The starting design is a 91-residue helical minibinder set against N-(5'-phosphoribosyl)anthranilate isomerase from Campylobacterota. All structures and outcomes here are computed, and none comes from an assay.

Target: MKIKICGITNLEDALDAIEAGADAIGFVFYKKSPRYIEAKEARKIVKKLPPFIQTVGLFVNETAENINKICDEALINLAQVYDDNSLIEYEKLRTKYIKVLRAKSKDDILKNANEYILVDAFVEEFGGAGKRVALQWFDNVDCSKFILAGGLNEKNLKELKGYNFFGVDVSSGVEISKGKKDKQKMFNFVKAANEI

Starting design: GYPFTPETYEVYLRIRRLSRRERRELIDRLMDLYFEYEDNGGKDPAAFIARVNAALAAAGVSERVSTPEDFYALMEQLLKDNNLTPRDFLY

Computed backbone of the complex, before any changes:
């Protein structure tokens, strides 16, 4: 299983994430996020990373022009894009990208099983039990191209056993505070992910 | 009309009187409390609401919410007014 740790805001946390066993680290280029980082600061971190780590930039309803500009400046190799209004001109992206699906039904899952996609399991509705997309929507689905994100932590990760997800993405579930990772939580998460 | 109780409506009106910075700081704090409550499975709604009302009081809002449902209605409107979603706090 591949593991992405997102919301990196400093070098120490990036290096700790890699030491814990992350395959990818993510930077948030969405100003409303408490984990937002400027492209210049992300660049300083990326230049100091060991080889073979994947660098991912998270964008929310951003233009292809700005995605390209930020990825070039920050040395980002993969753009993770939320495109809720279908406004991105994907043919203009110079950076490799992965789309994010905010699934509203099992049918949304089935329609997207043919390509690598990140499924954001977060439920926006207040008071939603579990705060996740219904895991049973993935029953009898080939999940080998899905990366599951949204509300994951060490405690709920074991529920994924048997679904054969390509990977998992975690941010707040391994933090001590907004934008600051907890080294032990990252190690525990990666250990749990490798055991399923 | 909003789908508020009269008490929750008074909380909403008082929050609107805060400065933009104060209102955003309060919204951030309230969302932190909500995620902590949800992460614990929503096991102790009375303790959650007590913490919410303490945060309101600390921000100079003496009006109180009574239930998690009242809090949800309040937060839905506050986030909408500020062009935010709950996911924005988790990116």
């Amino acid at each position: 299983m591949k593991i992405k740790i997102c919301g990196i805001t400093n070098l120490e946390d990036a290096l700790d994430a890699i030491e814990a066993g992350a395959d990818a680290i993510g930077f948030v280029f969405y100003k409303k996020s408490p984990r937002y980082i400027e492209a210049k600061e992300a660049r300083k971190i990326v230049k100091k990373l060991p080889p073979f780590i994947q660098t991912v930039g998270l964008f929310v309803n951003e233009t292809a022009e700005n995605i390209n500009k930020i990825c070039d400046e920050a040395l980002i190799n993969l753009a993770q894009v939320y495109d809720d209004n279908s406004l991105i001109e994907y043919e203009k992206l110079r950076t490799k990208y992965i789309k994010v699906l905010r699934a509203k039904s099992k049918d949304d899952i089935l329609k997207n099983a043919n390509e690598y996609i990140l499924v954001d399991a977060f439920v926006e509705e207040f008071g939603g039990a579990g705060k996740r997309v219904a895991l049973q929507w993935f029953d009898n689905v080939d999940c080998s191209k899905f990366i599951l994100a949204g509300g994951l932590n060490e405690k709920n990760l074991k529920e994924l056993k048997g679904y054969n997800f390509f990977g998992v993405d975690v941010s707040s579930g391994v933090e001590i505070s907004k934008g600051k990772k907890d080294k032990q939580k990252m190690f525990n998460f990666v250990k749990a992910a490798n055991e399923i | 009309g909003y789908p508020f109780t009269p008490e929750t409506y008074e909380v909403y009106l008082r929050i609107r009187r805060l400065s933009r910075r104060e209102r955003r700081e309060l919204i951030d704090r309230l969302m932190d409390l909500y995620f902590e409550y949800e992460d614990n499975g929503g096991k102790d709604p009375a303790a959650f609401i007590a913490r919410v009302n303490a945060a309101l009081a600390a921000a100079g809002v003496s009006e109180r919410v009574s239930t998690p449902e009242d809090f949800y209605a309040l937060m839905e409107q506050l986030l909408k007014d500020n062009n935010l979603t709950p996911r924005d706090f988790l990116y």

The binder's second and fourth helices gather around the target's loop residue F126. Its fifth helix and terminal Y91 lie against the target's Y30, K32, V60, Y82 and F122. Each variant is compared with the incumbent, the best design so far, and all substitutions are in the binder.

## Methionine and tyrosine

What follows from E to M at position 76 and F to Y at position 89? The glutamate rests on target F126, and the phenylalanine's backbone hydrogen-bonds to target R35.

The result is a predicted loss. Both contacts survive, but binder P86 leaves target F122. These small shifts do not clearly explain the decline.

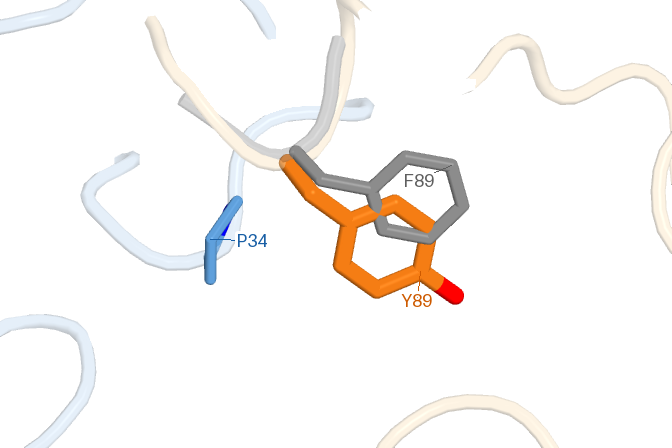
F to Y at position 89 beside target P34, with old side chains gray, new ones orange and target residues blue. The close-ups each come from a single predicted structure, whose polar contacts are dashed; the text follows the consensus of the predictions, so the two can differ.

## Across three helices

What about Y to E at position 34, L to V at 79, D to Y at 88 and F to W at 89? The old 34 and 79 touch target F126, while 34, 88 and 89 hydrogen-bond to target G127, Y30 and R35, respectively.

A large predicted loss follows, with no reliable placement of the binder. Thinning the nonpolar cover over F126 may contribute.

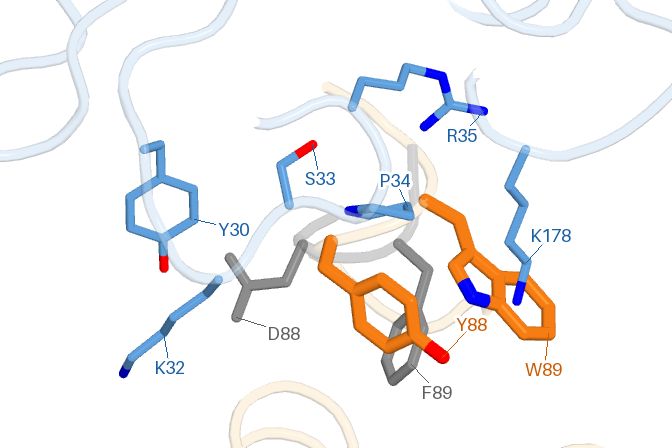
D to Y at position 88 and F to W at 89, with target Y30, K32, P34 and R35.

## Serine and tryptophan

Binder D32 forms a salt bridge with target K178, and binder L90 leans on target F122. How do D to S at position 32 and L to W at 90 fare?

They bring a predicted loss. The serine only grazes K178. The tryptophan reaches target D120, F122 and G150 and hydrogen-bonds to D120, while binder R87 loses its bonds to target D120 and Y82. Either the missing charge or competition for D120 could be responsible.

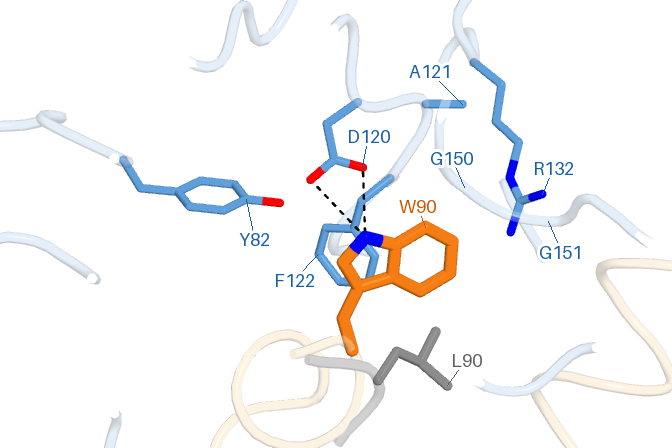
L to W at position 90, with target Y82, D120, F122 and G150.

## Aspartate and leucine

What happens with M to D at position 31 and F to L at 89? The methionine touches target F126, and the phenylalanine's backbone bonds to target R35.

This is a predicted gain, and the variant becomes the incumbent. Binder D31 forms a salt bridge with target K178, despite lying near the like-charged target E124, and binder D28 and D32 gain contacts with that lysine. L89 keeps the backbone bond. Charge pairing is a plausible cause, though neither substitution is tested alone.

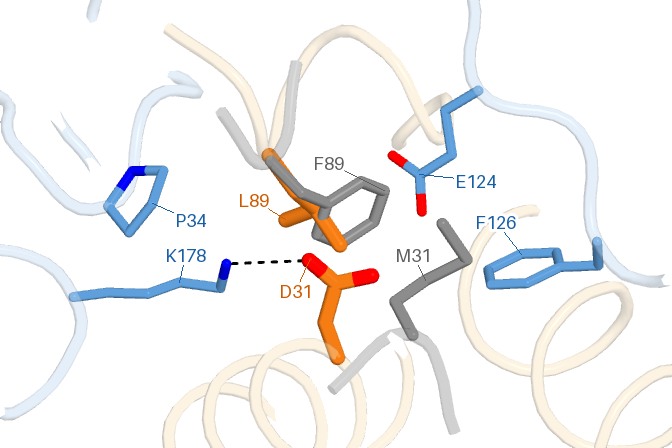
M to D at position 31 and F to L at 89, with target P34, E124, F126 and K178.

## The proline in helix five

Binder P86 now lies against target E124 and F126. What does P to Y at position 86 do?

Predicted binding is essentially unchanged, and the incumbent stays. The tyrosine touches the same residues, so its larger ring apparently adds little.

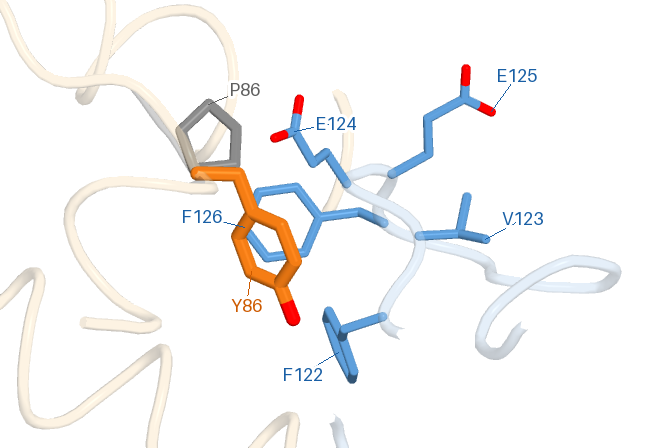
P to Y at position 86, with target F122, E124 and F126.

## Amides and an isoleucine

Consider D to N at position 28, L to I at 79, R to N at 87 and Y to Q at 91. The first two touch target K178 and F126, respectively. The arginine pairs with target D120, and the tyrosine nestles among target Y30, V60 and Y82, hydrogen-bonding to R102. What is the effect?

The predicted loss is large, and the binder's position becomes uncertain. Removing both a salt bridge and an enclosed ring may undermine its tail.

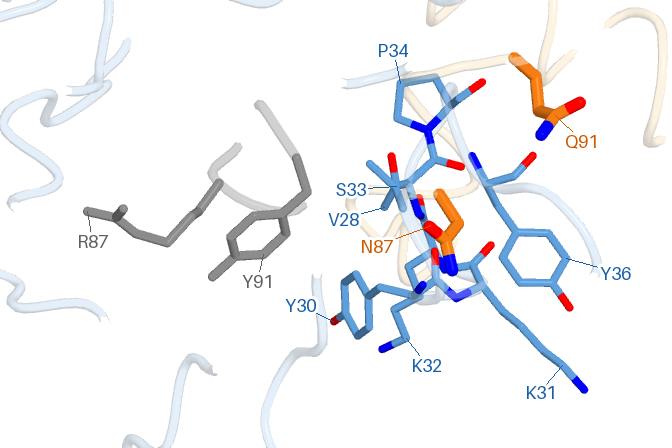
Y to Q at position 91 and R to N at 87, overlaid on the incumbent's pose, with target V28, Y30, K32 and P34.

## Rearranging charges

How does the design respond to D to L at position 31, D to K at 32, F to S at 35 and R to K at 87? Both aspartates pair with target K178, the phenylalanine touches target F122 and E124, and the arginine pairs with target D120.

No dependable complex emerges, a large predicted loss. Target K178 would lose its acidic partners and face another lysine, which is probably unfavorable.

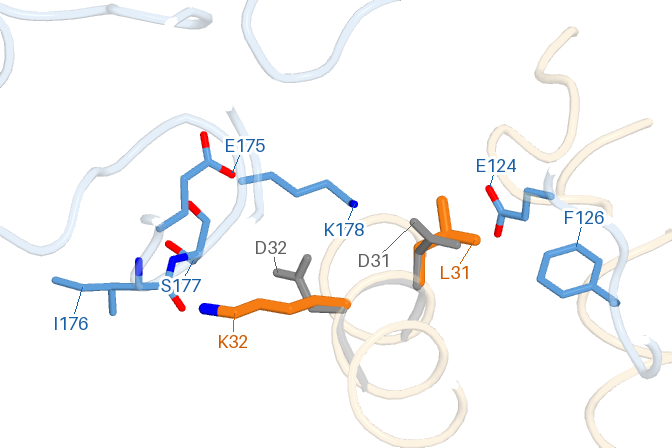
D to L at position 31 and D to K at 32, overlaid on the incumbent's pose, with target E124, F126 and K178.

## Two branched side chains

Binder D39 hydrogen-bonds to target N153, and binder L79 rests on target F126. What comes of D to L at position 39 and L to I at 79?

Again the predicted loss is large, with no trustworthy pose. Leucine's side chain cannot hydrogen-bond, and isoleucine, branching nearer the backbone, may suit the helix or F126 less well. Their effects cannot be separated.

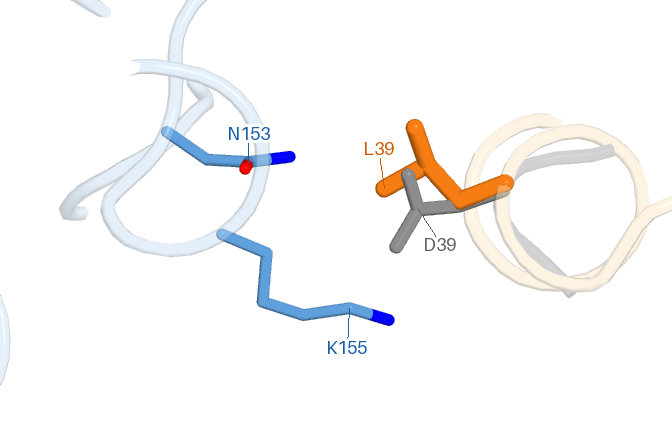
D to L at position 39, overlaid on the incumbent's pose, with target N153 and K155.

## Two aromatic rings

What of N to W at position 83, whose backbone bonds to target K32, and L to Y at 90, which touches target F122?

The pair produces a large predicted loss and leaves the binding mode unresolved. Crowding is possible, as this is the second unfavorable variant with a ring at 90, but the tryptophan could also be responsible.

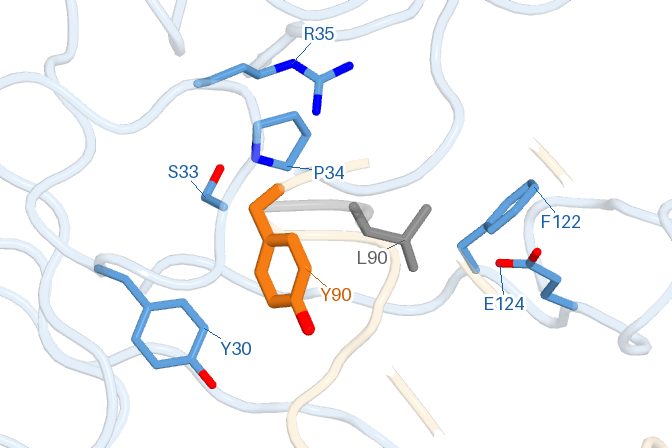
L to Y at position 90, with target Y30, R35, F122 and E124.

## Position 90 alone

What does L to S at position 90 do, given the leucine's contact with target F122?

A predicted gain makes this variant the incumbent. The serine still touches F122 and adds a backbone hydrogen bond to target R35, as binder Y91 loses its own. Binder R87 settles against target F122 and forms a salt bridge with E124. A smaller side chain seems to let the tail fit better, consistent with the results for larger ones.

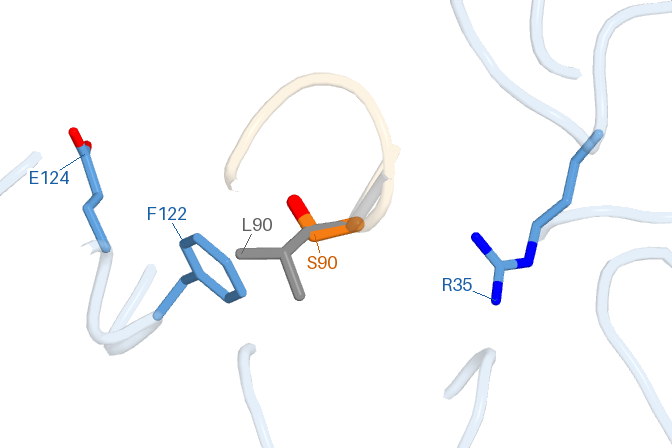
L to S at position 90, with target R35, F122 and E124.

## Two tyrosines and a pair in helix two

Take R to H at position 24, D to S at 28, Y to K at 72 and Y to S at 91. The arginine bonds to the backbone of target K32, and the aspartate touches K178. The first tyrosine covers target F126 and G127, and the second sits among target Y30, V60 and Y82. How does this fare?

It suffers a large predicted loss, with no credible docking. Stripping rings from two separate patches is a likely contributor.

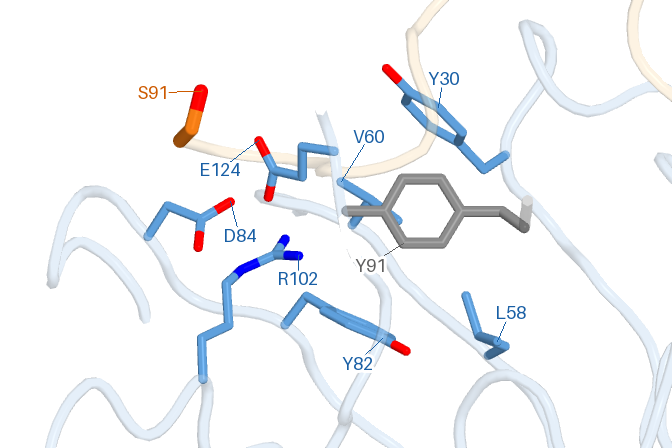
Y to S at position 91, overlaid on the incumbent's pose, with target Y30, V60, Y82 and R102.

## Helix three

Binder I49 makes no lasting contact with the target. What does I to M at position 49 do?

The prediction is about level, so the isoleucine stays. Methionine also makes no steady contact, although binder Y91 regains its backbone bond to target R35.

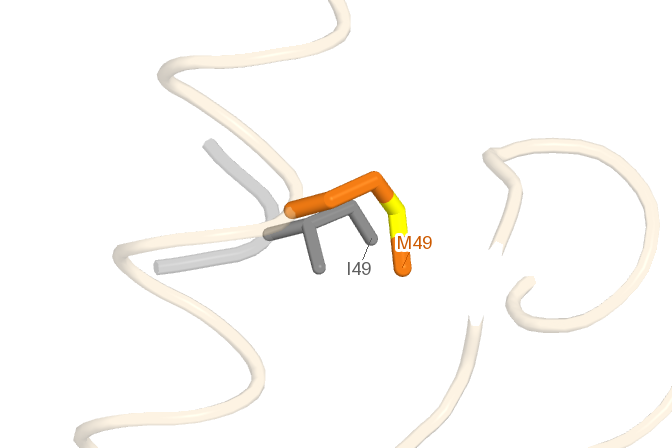
I to M at position 49, with no target residue near enough to draw.

## Glycine and tyrosine

What happens with N to G at position 40, which has no steady target contact, and P to Y at 86, which touches target E124 and F126?

The variant shows a predicted loss. The glycine stays out of contact, while the tyrosine moves to target G128. Binder Y72 and M75 leave target F126, and binder D39 loses its bond to target N153, suggesting a disturbed fit.

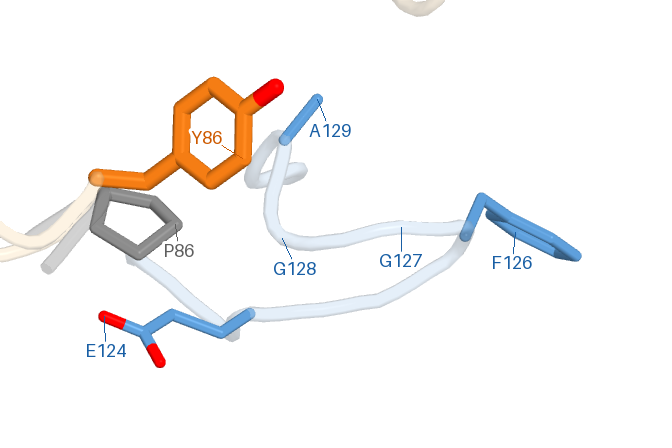
P to Y at position 86, with target E124, F126, G127 and G128.

## Position 86 alone

With the proline still against target E124 and F126, what does P to Y at position 86 do by itself?

It too gives a predicted loss, so the glycine is not needed for a decline. The tyrosine again meets target G128, and binder Y34 and Y72 come away from F126. This substitution was neutral with leucine at 90, so room for the ring seems to depend on how the tail sits.

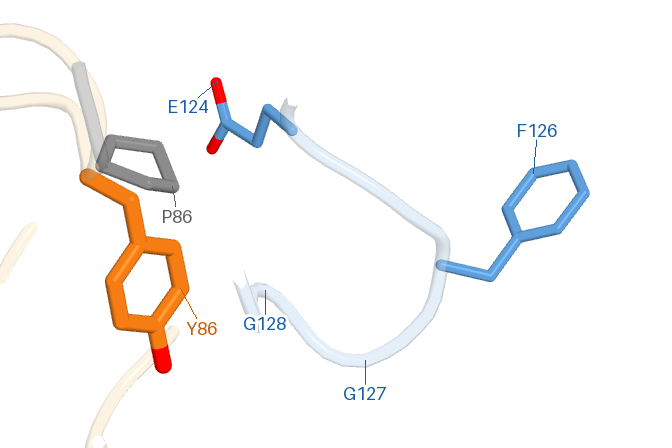
P to Y at position 86, with target E124, F126, G127 and G128.

## The binder's first half

What follows from Y to R at position 2, D to W at 28, F to D at 35 and G to D at 41? The old 28 and 35 touch target K178 and F122, respectively, and the others have no steady contact.

Together they yield a predicted gain and become the incumbent. Binder R2 hydrogen-bonds to the backbone of target F126, W28 spans target P34 and K178, and D35 forms a salt bridge with K178. Binder D41 makes no steady contact. Surrounding the lysine with charge and a broad ring plausibly helps, but no substitution can be singled out.

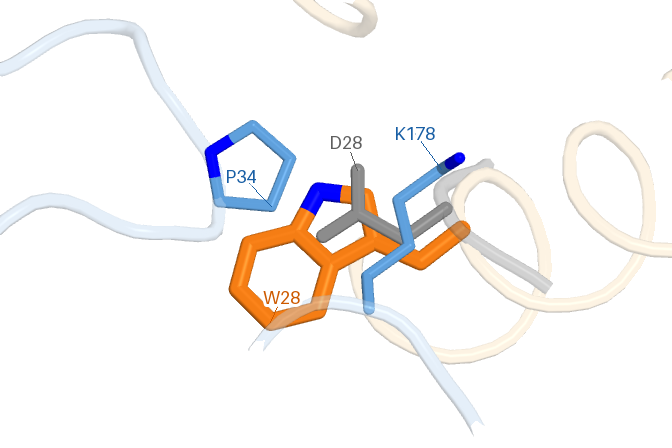
D to W at position 28, with target P34 and K178.

## Rings and chain lengths

How do W to Y at position 28, D to E at 35, Y to R at 72 and Y to F at 91 fare? The old residues respectively touch target P34 and K178, pair with K178, cover F126 and G127, and hydrogen-bond to R102 from among Y30, V60 and Y82.

A predicted loss leaves the incumbent in place. Binder Y28 and E35 preserve the old contacts, but R72 misses target G127. Binder F91 adds target L58 yet, lacking a hydroxyl, drops the R102 bond. Binder R2, Y34 and D39 also lose hydrogen bonds, so weakened polar anchoring may be the cause.

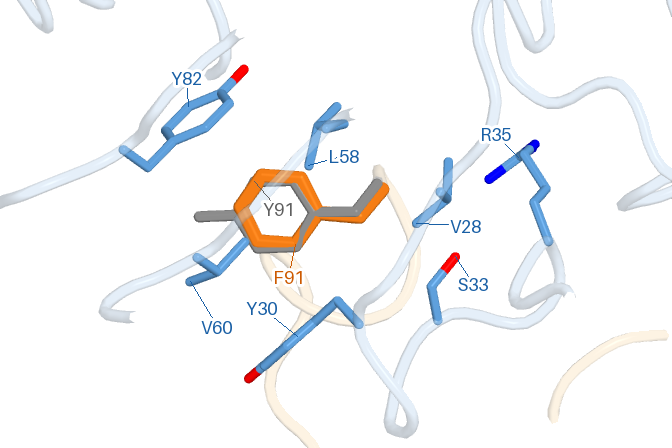
Y to F at position 91, with target Y30, L58, V60 and Y82.

## What the target wants

The best design overall shows a large predicted gain over the start, with a confidently modelled interface. It carries R2, W28, D31, D35, D41, L89 and S90.

Final design: GRPFTPETYEVYLRIRRLSRRERRELIWRLDDLYDEYEDNDGKDPAAFIARVNAALAAAGVSERVSTPEDFYALMEQLLKDNNLTPRDLSY

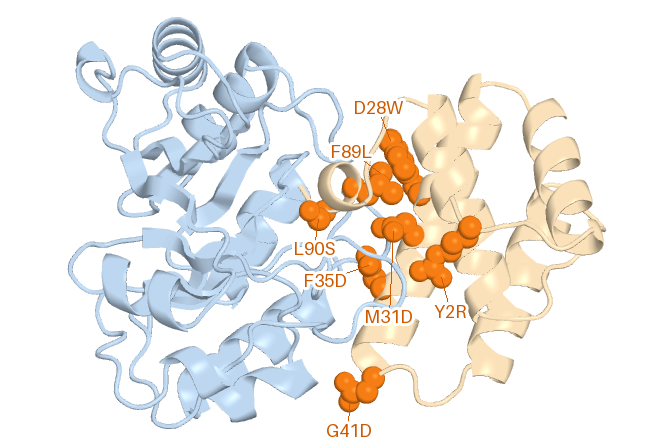
The whole final complex, with the target pale blue, the binder pale orange and side chains that differ from the start as orange spheres.

The predictions favor acidic side chains at binder positions 31, 32 and 35 around target K178, with a broad ring at 28 reaching target P34. Around target F126, they favor keeping binder Y34, Y72, M75 and L79 as a largely nonpolar cover, with R2 bonding to its backbone. Nearby in sequence, binder D39 supplies a hydrogen bond to target N153.

In the tail, they favor proline at 86, arginine at 87 for target D120 and E124, and aspartate at 88 for target Y30. A small serine suits 90, and tyrosine at 91 offers a ring to target Y30, V60 and Y82 and a hydroxyl to R102.

The predictions disfavor bulky rings at 90, tyrosine at 86 alongside S90, positive charge at 32, and removal of the tyrosines at 34, 72 and 91. Only the preferences for serine at 90 and proline at 86 rest on single substitutions; the others are inferred from contacts and combined changes.